Q: The target is a cupin from Actinomycetes: MIEDALSVTPVTPAGEVTVVAASFGELVEAHPGQPGRVASSRVLKADGVRLVHLAFDDGQQLTEHTAPVPILLQCVTGRFTIEVAERRIELAPGGIVHLTRRLPHAVTAHGESRLLITLLDSADWD

The starting binder is a nanobody, numbered sequentially along its chain: QVQLVESGGGLVQAGGSLRLSCAASGFTSSIKQSGWYRQAPGKEREFVAAIETIGEFTYYADSVKGRFTISRDNAKNTVYLQMNSLKPEDTAVYYCAVVLSDGSGPDAPPDYWGQGTQVTVSS

The two are predicted to dock like this:
Amino acid sequence: MIEDALSVTPVTPAGEVTVVAASFGELVEAHPGQPGRVASSRVLKADGVRLVHLAFDDGQQLTEHTAPVPILLQCVTGRFTIEVAERRIELAPGGIVHLTRRLPHAVTAHGESRLLITLLDSADWD
Amino acid sequence: QVQLVESGGGLVQAGGSLRLSCAASGFTSSIKQSGWYRQAPGKEREFVAAIETIGEFTYYADSVKGRFTISRDNAKNTVYLQMNSLKPEDTAVYYCAVVLSDGSGPDAPPDYWGQGTQVTVSS
């Protein structure tokens, strides 16, 4: 069933506000990692945007992949290497990179690390 | 009962296209990743493509990049593999597979497999 346990993510109604987290510390605490895997959590679904939190153990990676929409990658804790468009980009906490739609990239964690991904779901661009 | 049902396999000439479908039902845990693997005669099963449920990130084996596209229909809980520019080397049994959010780690095989569908690409 398509509507099983995967379907429940908060949606912010028009004219309302959702606090995803009051700080990066609270975000990290609310979404613990899982040993032996990159743990992903949907932390917001709203008009035009989704937020996904990823928890990595040292040396874990997302091998080369694409996202269907433009994304922001933000390092919350730890450190990441982002390989994209024949470049290597190093992100430390607070670092942000913007990737255009369907740009192939890989993400490698150095130490226990946390990544926030903002997916920019825009109907106005289509 | 958990089921993964593949369809869309068949015989096609080189350069042609096929679209595989995998319908998933009966899962009680969240699906983290859905994907396609293939096994040619005399070879080990190999990764082809995957799509993550959260974020819809897609992954491809080097051998199929630019030719194959994985996609997902959330309303139908179905994953597709569009295979273009098919080569004889793509001949294999193609398996749908899922990884659950509370299942095996990233270094382990998928948690559930379909029965497979034969794709044969002739010269």

How does it sit?

A: Mostly on CDR2. Its Ile54 and Phe57 lie against the target's strands, Thr58 pairs with target Thr66, and Tyr59 meets target His65. Binder Glu56 and framework Lys65 form salt bridges with target Arg50 and Glu64, respectively. All structures and binding outcomes here are computed, not measured.

Q: In CDR3, Ser104 only grazes target Arg37. Does S104V make the association less stable?

A: No, predicted stability is about the same, so serine stays. Valine rests on target Val38 and Ser40 and pairs backbones with Val38, without evident benefit.

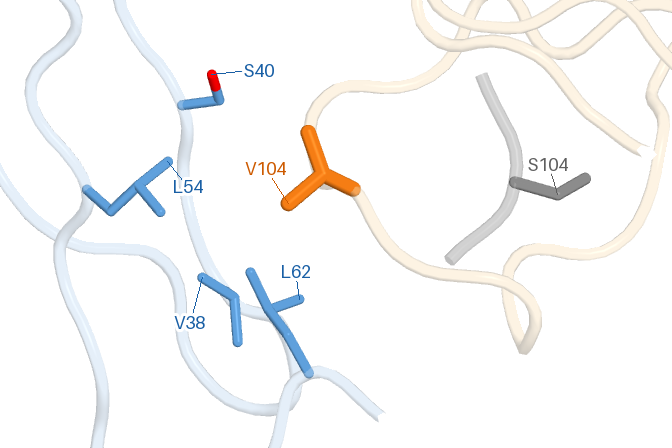
S104V beside target Val38 and Ser40, with the old side chain gray, the new orange and the target blue. Dashes in these pictures mark polar contacts in a single prediction; the discussion ignores those that don't recur across predictions.

Q: Ile54 touches target Ser41, Arg42 and Val52. Is I54L harmful or helpful?

A: Helpful, by prediction, and this becomes the working design. In a shifted pose, leucine keeps those neighbors, adding target Ser40 and a backbone hydrogen bond to Arg50. Branching farther from the backbone may fit these strands better.

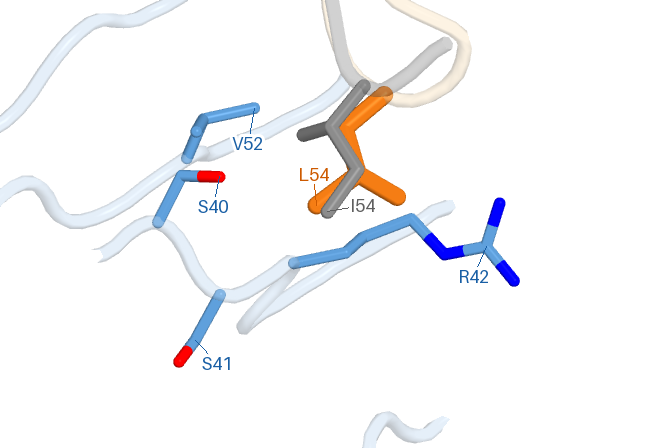
I54L among target Ser40, Ser41, Arg42 and Val52.

Q: Glu56 contacts target Arg50 and Pro68, while CDR3's Val99 and Gly103 skim target Arg37. Would you keep E56L/V99W/G103L?

A: Drop it; predicted binding suffers greatly, and no reliable pose emerges. The lost charge or the added bulk could be responsible.

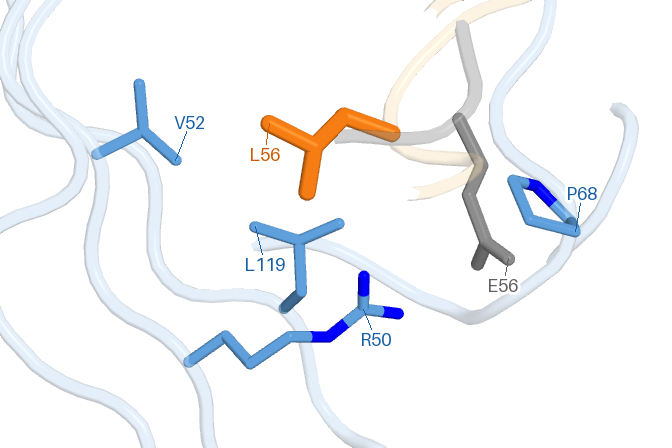
E56L near target Arg50 and Pro68.

Q: Thr58 hydrogen-bonds to target Thr66 through both backbone and side chain. Does T58L destabilize the association?

A: Yes, it is predicted to be less stable. The backbone pairing survives, but the pose moves and binder Glu56 trades target Arg50 for Arg42. Threonine's hydroxyl probably helps position the loop.

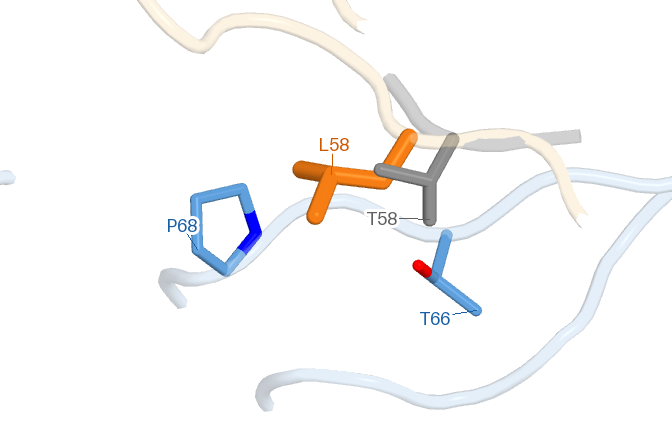
T58L beside target Thr66 and Pro68.

Q: CDR2's Gly55 lies loosely by target Arg50, Pro68 and Leu119, and CDR3's Pro109 by target Arg37. Does G55I/P109E harm or help?

A: Neither; it is modelled as roughly neutral and is set aside. Isoleucine reaches target Val52 and Leu119 as the pose shifts, while glutamate finds no lasting partner.

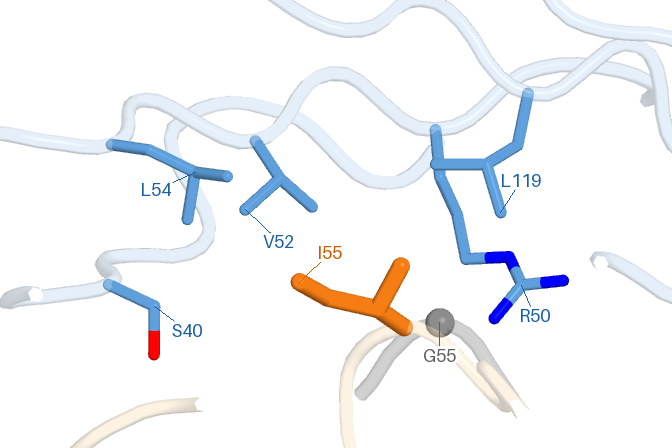
G55I near target Arg50, Val52 and Leu119.

Q: Phe57 nestles against target His65, Ala67 and Ile117, and CDR3's Ser101 hydrogen-bonds to target Arg37. Keep or drop F57R/S101G?

A: Drop it; expected binding falls sharply, and the mutant cannot be placed reliably. A charge in that largely nonpolar patch could be costly, though the changes come together.

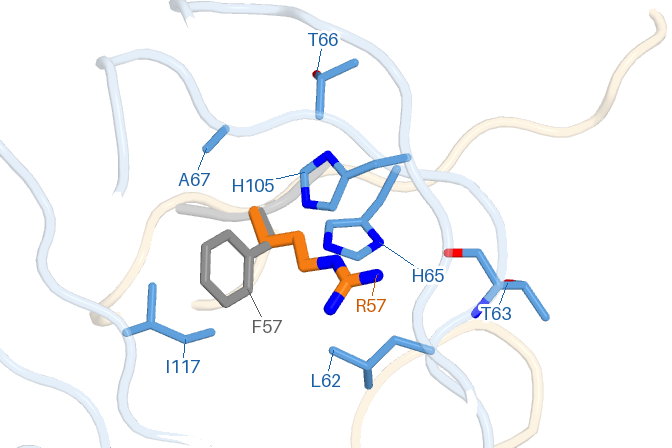
F57R, overlaid on the earlier pose, near target His65, Ala67 and Ile117.

Q: CDR1's Ser30 has no steady partner, and Ser104 now pairs backbones with target Val38. Does S30E/S104V weaken the association?

A: No, it is predicted to strengthen, and both changes carry forward. Glu30 forms a salt bridge with target Arg42, Val104 rests on target Ser40, and binder Asp102 pairs backbones with that serine. S104V alone is neutral in the starting design, so the charge pair or the combination may matter.

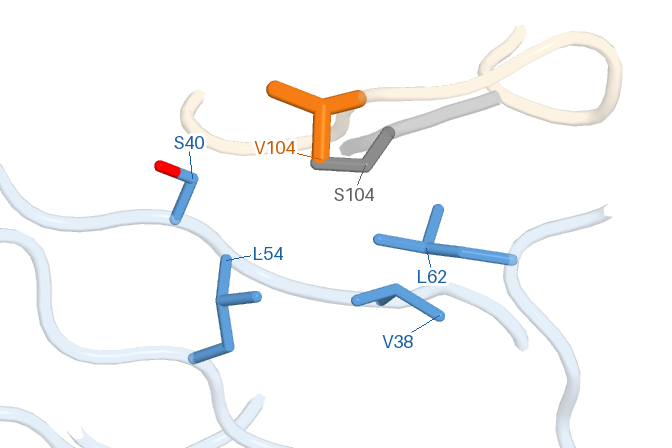
S104V near target Val38, Ser40 and Leu62.

Q: CDR3's Gly105 brushes target Leu62, and Pro109 now leans on target Arg37. Is G105T/P109Q harmful or helpful?

A: Harmful, in the prediction. Threonine reaches target Val38, but glutamine hardly meets Arg37, and binder Val104 leaves target Ser40. Replacing glycine and proline may reshape the loop.

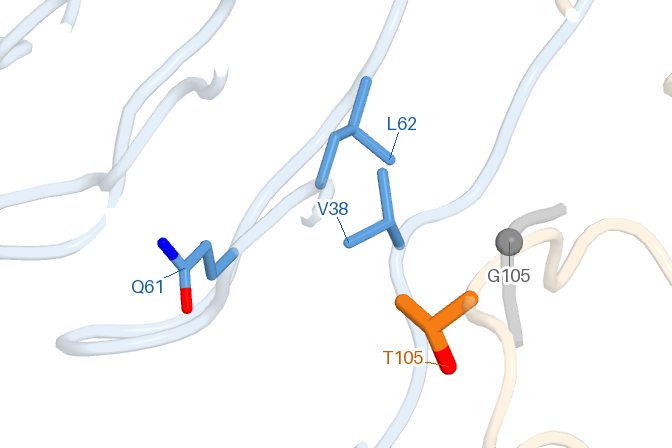
G105T near target Val38, Gln61 and Leu62.

Q: CDR2's Glu52 skims target Ser40 and Arg42, while Asp102 contacts target Ala39 and Ser40. Would you keep E52A/D102L?

A: No, predicted binding suffers badly. Two acidic groups disappear, but without a trustworthy pose, contacts cannot explain the loss.

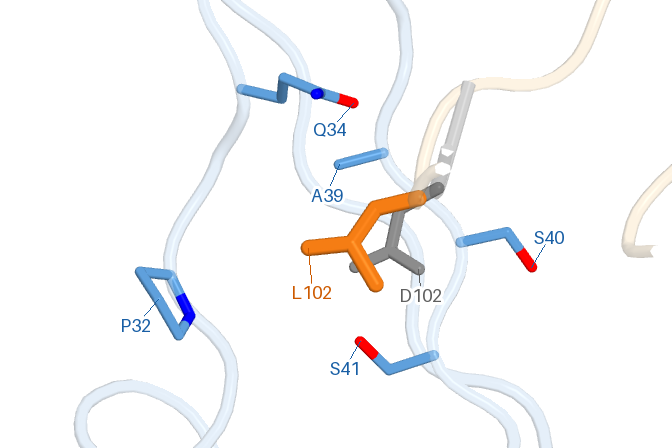
D102L near target Gln34, Ala39 and Ser40.

Q: CDR1's Ser29 lacks a regular contact, and Ser101 bonds to target Arg37. Does S29R/S101G make the association less stable?

A: No, it is modelled as more stable and becomes the working design. Neither new residue holds the target, so the reason is unclear, although the pose shifts and binder Val104 settles against target Val38. Tolerance of Gly101 here points to F57R in the earlier loss.

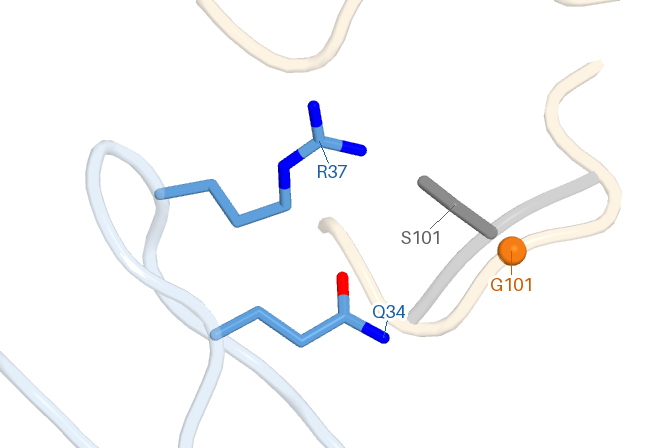
S101G near target Gln34 and Arg37.

Q: Asp102 now hydrogen-bonds to target Gln34 too. Does D102N help or harm the complex?

A: Neither, by prediction, so aspartate stays. Asparagine loses that bond but keeps the packing and the backbone pairing with target Ser40, suggesting that the charge is dispensable.

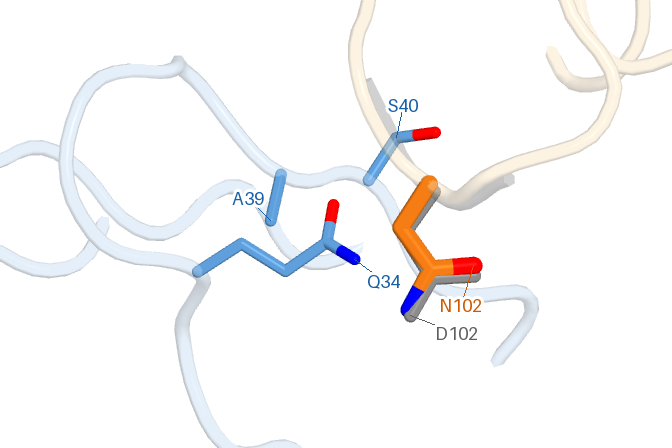
D102N beside target Gln34, Ala39 and Ser40.

Q: Phe57's patch now includes target Leu119, and Pro109 still touches target Arg37. Is F57A/P109F worth keeping?

A: No, computed binding is far worse, with no dependable pose. Alanine probably leaves the ring's space unfilled, though Phe109 could also interfere.

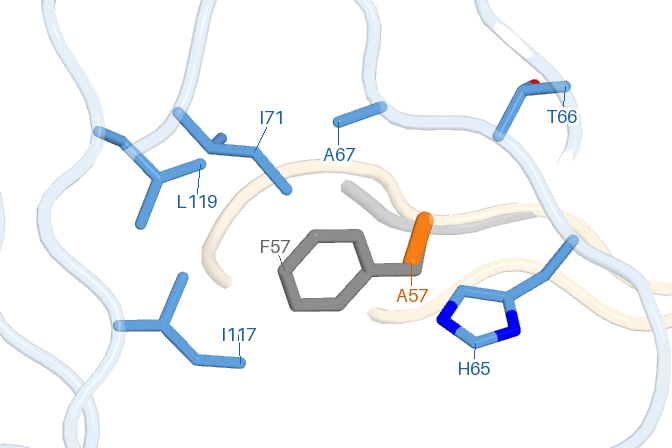
F57A, overlaid on the earlier pose, near target His65, Ile117 and Leu119.

Q: Gly101 has no steady contact, Asp102 meets target Gln34, Ala39 and Ser40, and Pro109 meets target Arg37. Does G101H/D102N/P109E loosen the association?

A: No, predicted stability rises, and all three join the working design. His101 lies against target Arg37 and hydrogen-bonds to it, Asn102 keeps its backbone pairing, and Glu109 has no fixed partner. Binder Val104 also reaches target Leu62. A ring suits arginine's flat end, but no mutant isolates that contribution.

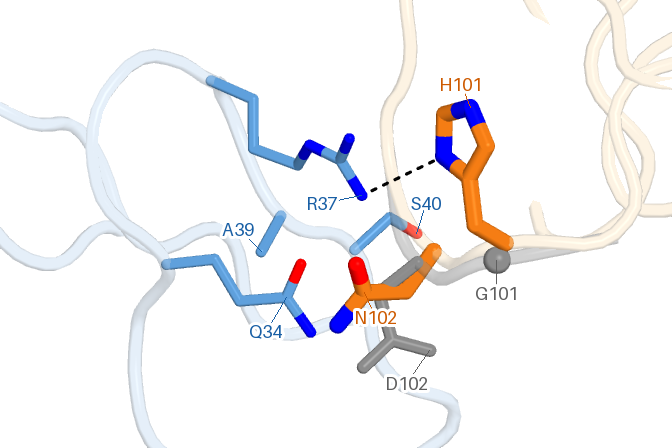
G101H/D102N near target Gln34, Arg37, Ala39 and Ser40.

Q: His101 holds target Arg37, while CDR3's Ala108 touches nothing consistently. Is H101T/A108V helpful or harmful?

A: Harmful, as modelled. Threonine keeps a hydrogen bond to Arg37 but loses the packing, and valine only brushes it. The missing ring may be the cost.

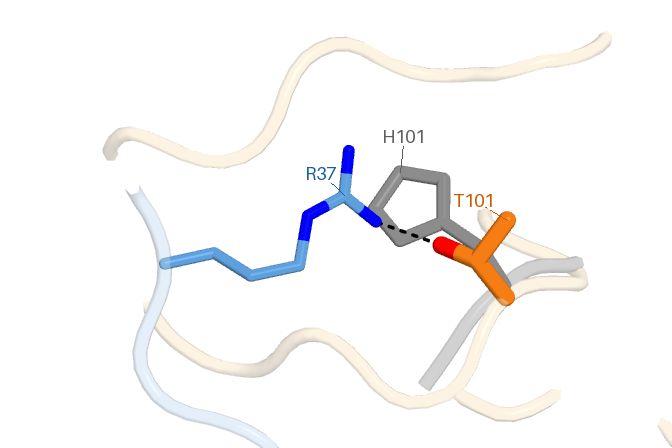
H101T beside target Arg37.

Q: Glu52 grazes target Ser40, and Tyr59 rests on target Leu62 and His65. Keep or drop E52G/Y59W?

A: Drop it; predicted binding is much weaker. Tryptophan adds hydrogen bonds to target Thr63, but the pose shifts, pulling binder Leu54 off target Ser40, Ser41 and Val52. Either the larger ring or the flexible glycine might displace CDR2.

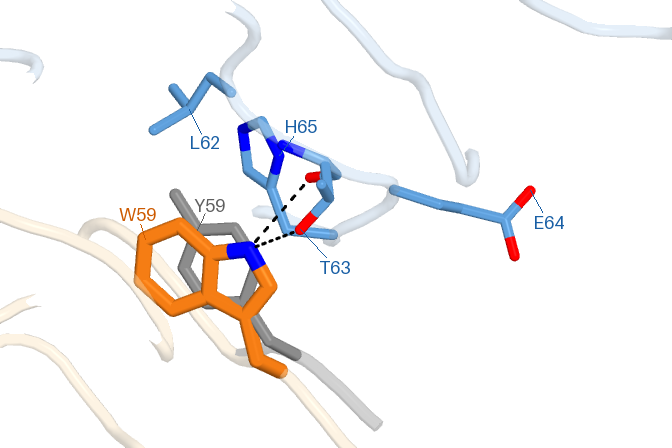
Y59W near target Leu62, Thr63 and His65.

Q: With Tyr59 on that same target loop and His101 on target Arg37, does Y59A/H101Q destabilize the association?

A: Yes, expected stability falls. Alanine keeps target His65 but loses Leu62, glutamine scarcely reaches Arg37, and binder Asn102 loses its pairing with target Ser40. Removing both rings plausibly loosens the fit.

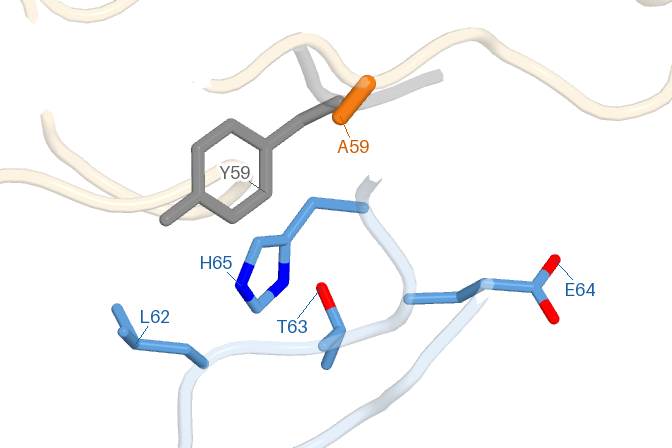
Y59A near target Leu62 and His65.

Q: Phe57 touches target His65, Ala67, Ile117 and Leu119, and Thr58 bonds to target Thr66. Is F57Y/T58L harmful or helpful?

A: Harmful, the prediction says. Tyrosine loses target Leu119, and leucine loses the side-chain bond to Thr66. T58L is unfavorable alone, so tyrosine's share is uncertain.

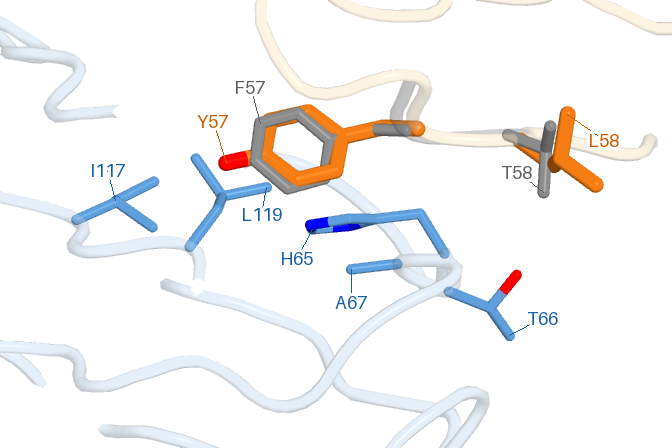
F57Y/T58L near target His65, Thr66, Ala67 and Leu119.

Q: Which design comes out best overall?

A: The one carrying S29R/S30E/I54L/S101H/D102N/S104V/P109E, predicted to bind far better than the start, with a confidently modelled interface: QVQLVESGGGLVQAGGSLRLSCAASGFTREIKQSGWYRQAPGKEREFVAAIETLGEFTYYADSVKGRFTISRDNAKNTVYLQMNSLKPEDTAVYYCAVVLHNGVGPDAEPDYWGQGTQVTVSS

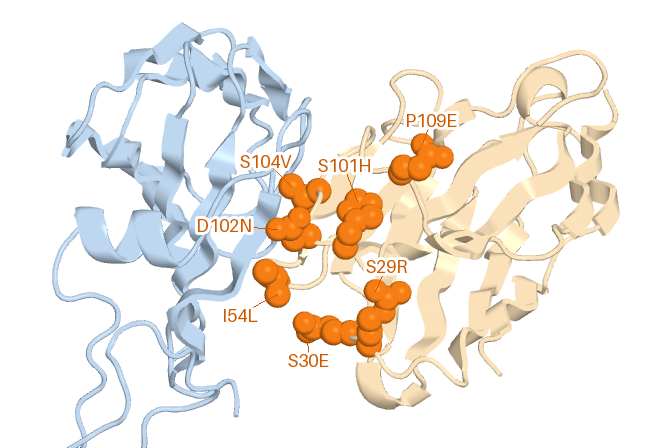
The final complex, with the target pale blue, the binder pale orange and changed side chains as orange spheres.

Q: What does this target want from a binder?

A: The predictions favor a CDR2 with leucine at 54 against the strands, phenylalanine at 57 in the nonpolar patch, threonine at 58 bonding to target Thr66, and tyrosine at 59. Around it, binder Glu30, Glu56 and Lys65 complement target Arg42, Arg50 and Glu64. In CDR3, they favor His101 against target Arg37, with Asn102 and Val104 pairing backbones with target Ser40 and Val38.

They disfavor leucine at binder position 58. On evidence from combined changes only, they also argue against removing the rings at 57 and 59, replacing Glu52 or Glu56, or enlarging Gly103 or Gly105. Extra contacts alone do not ensure better predicted binding.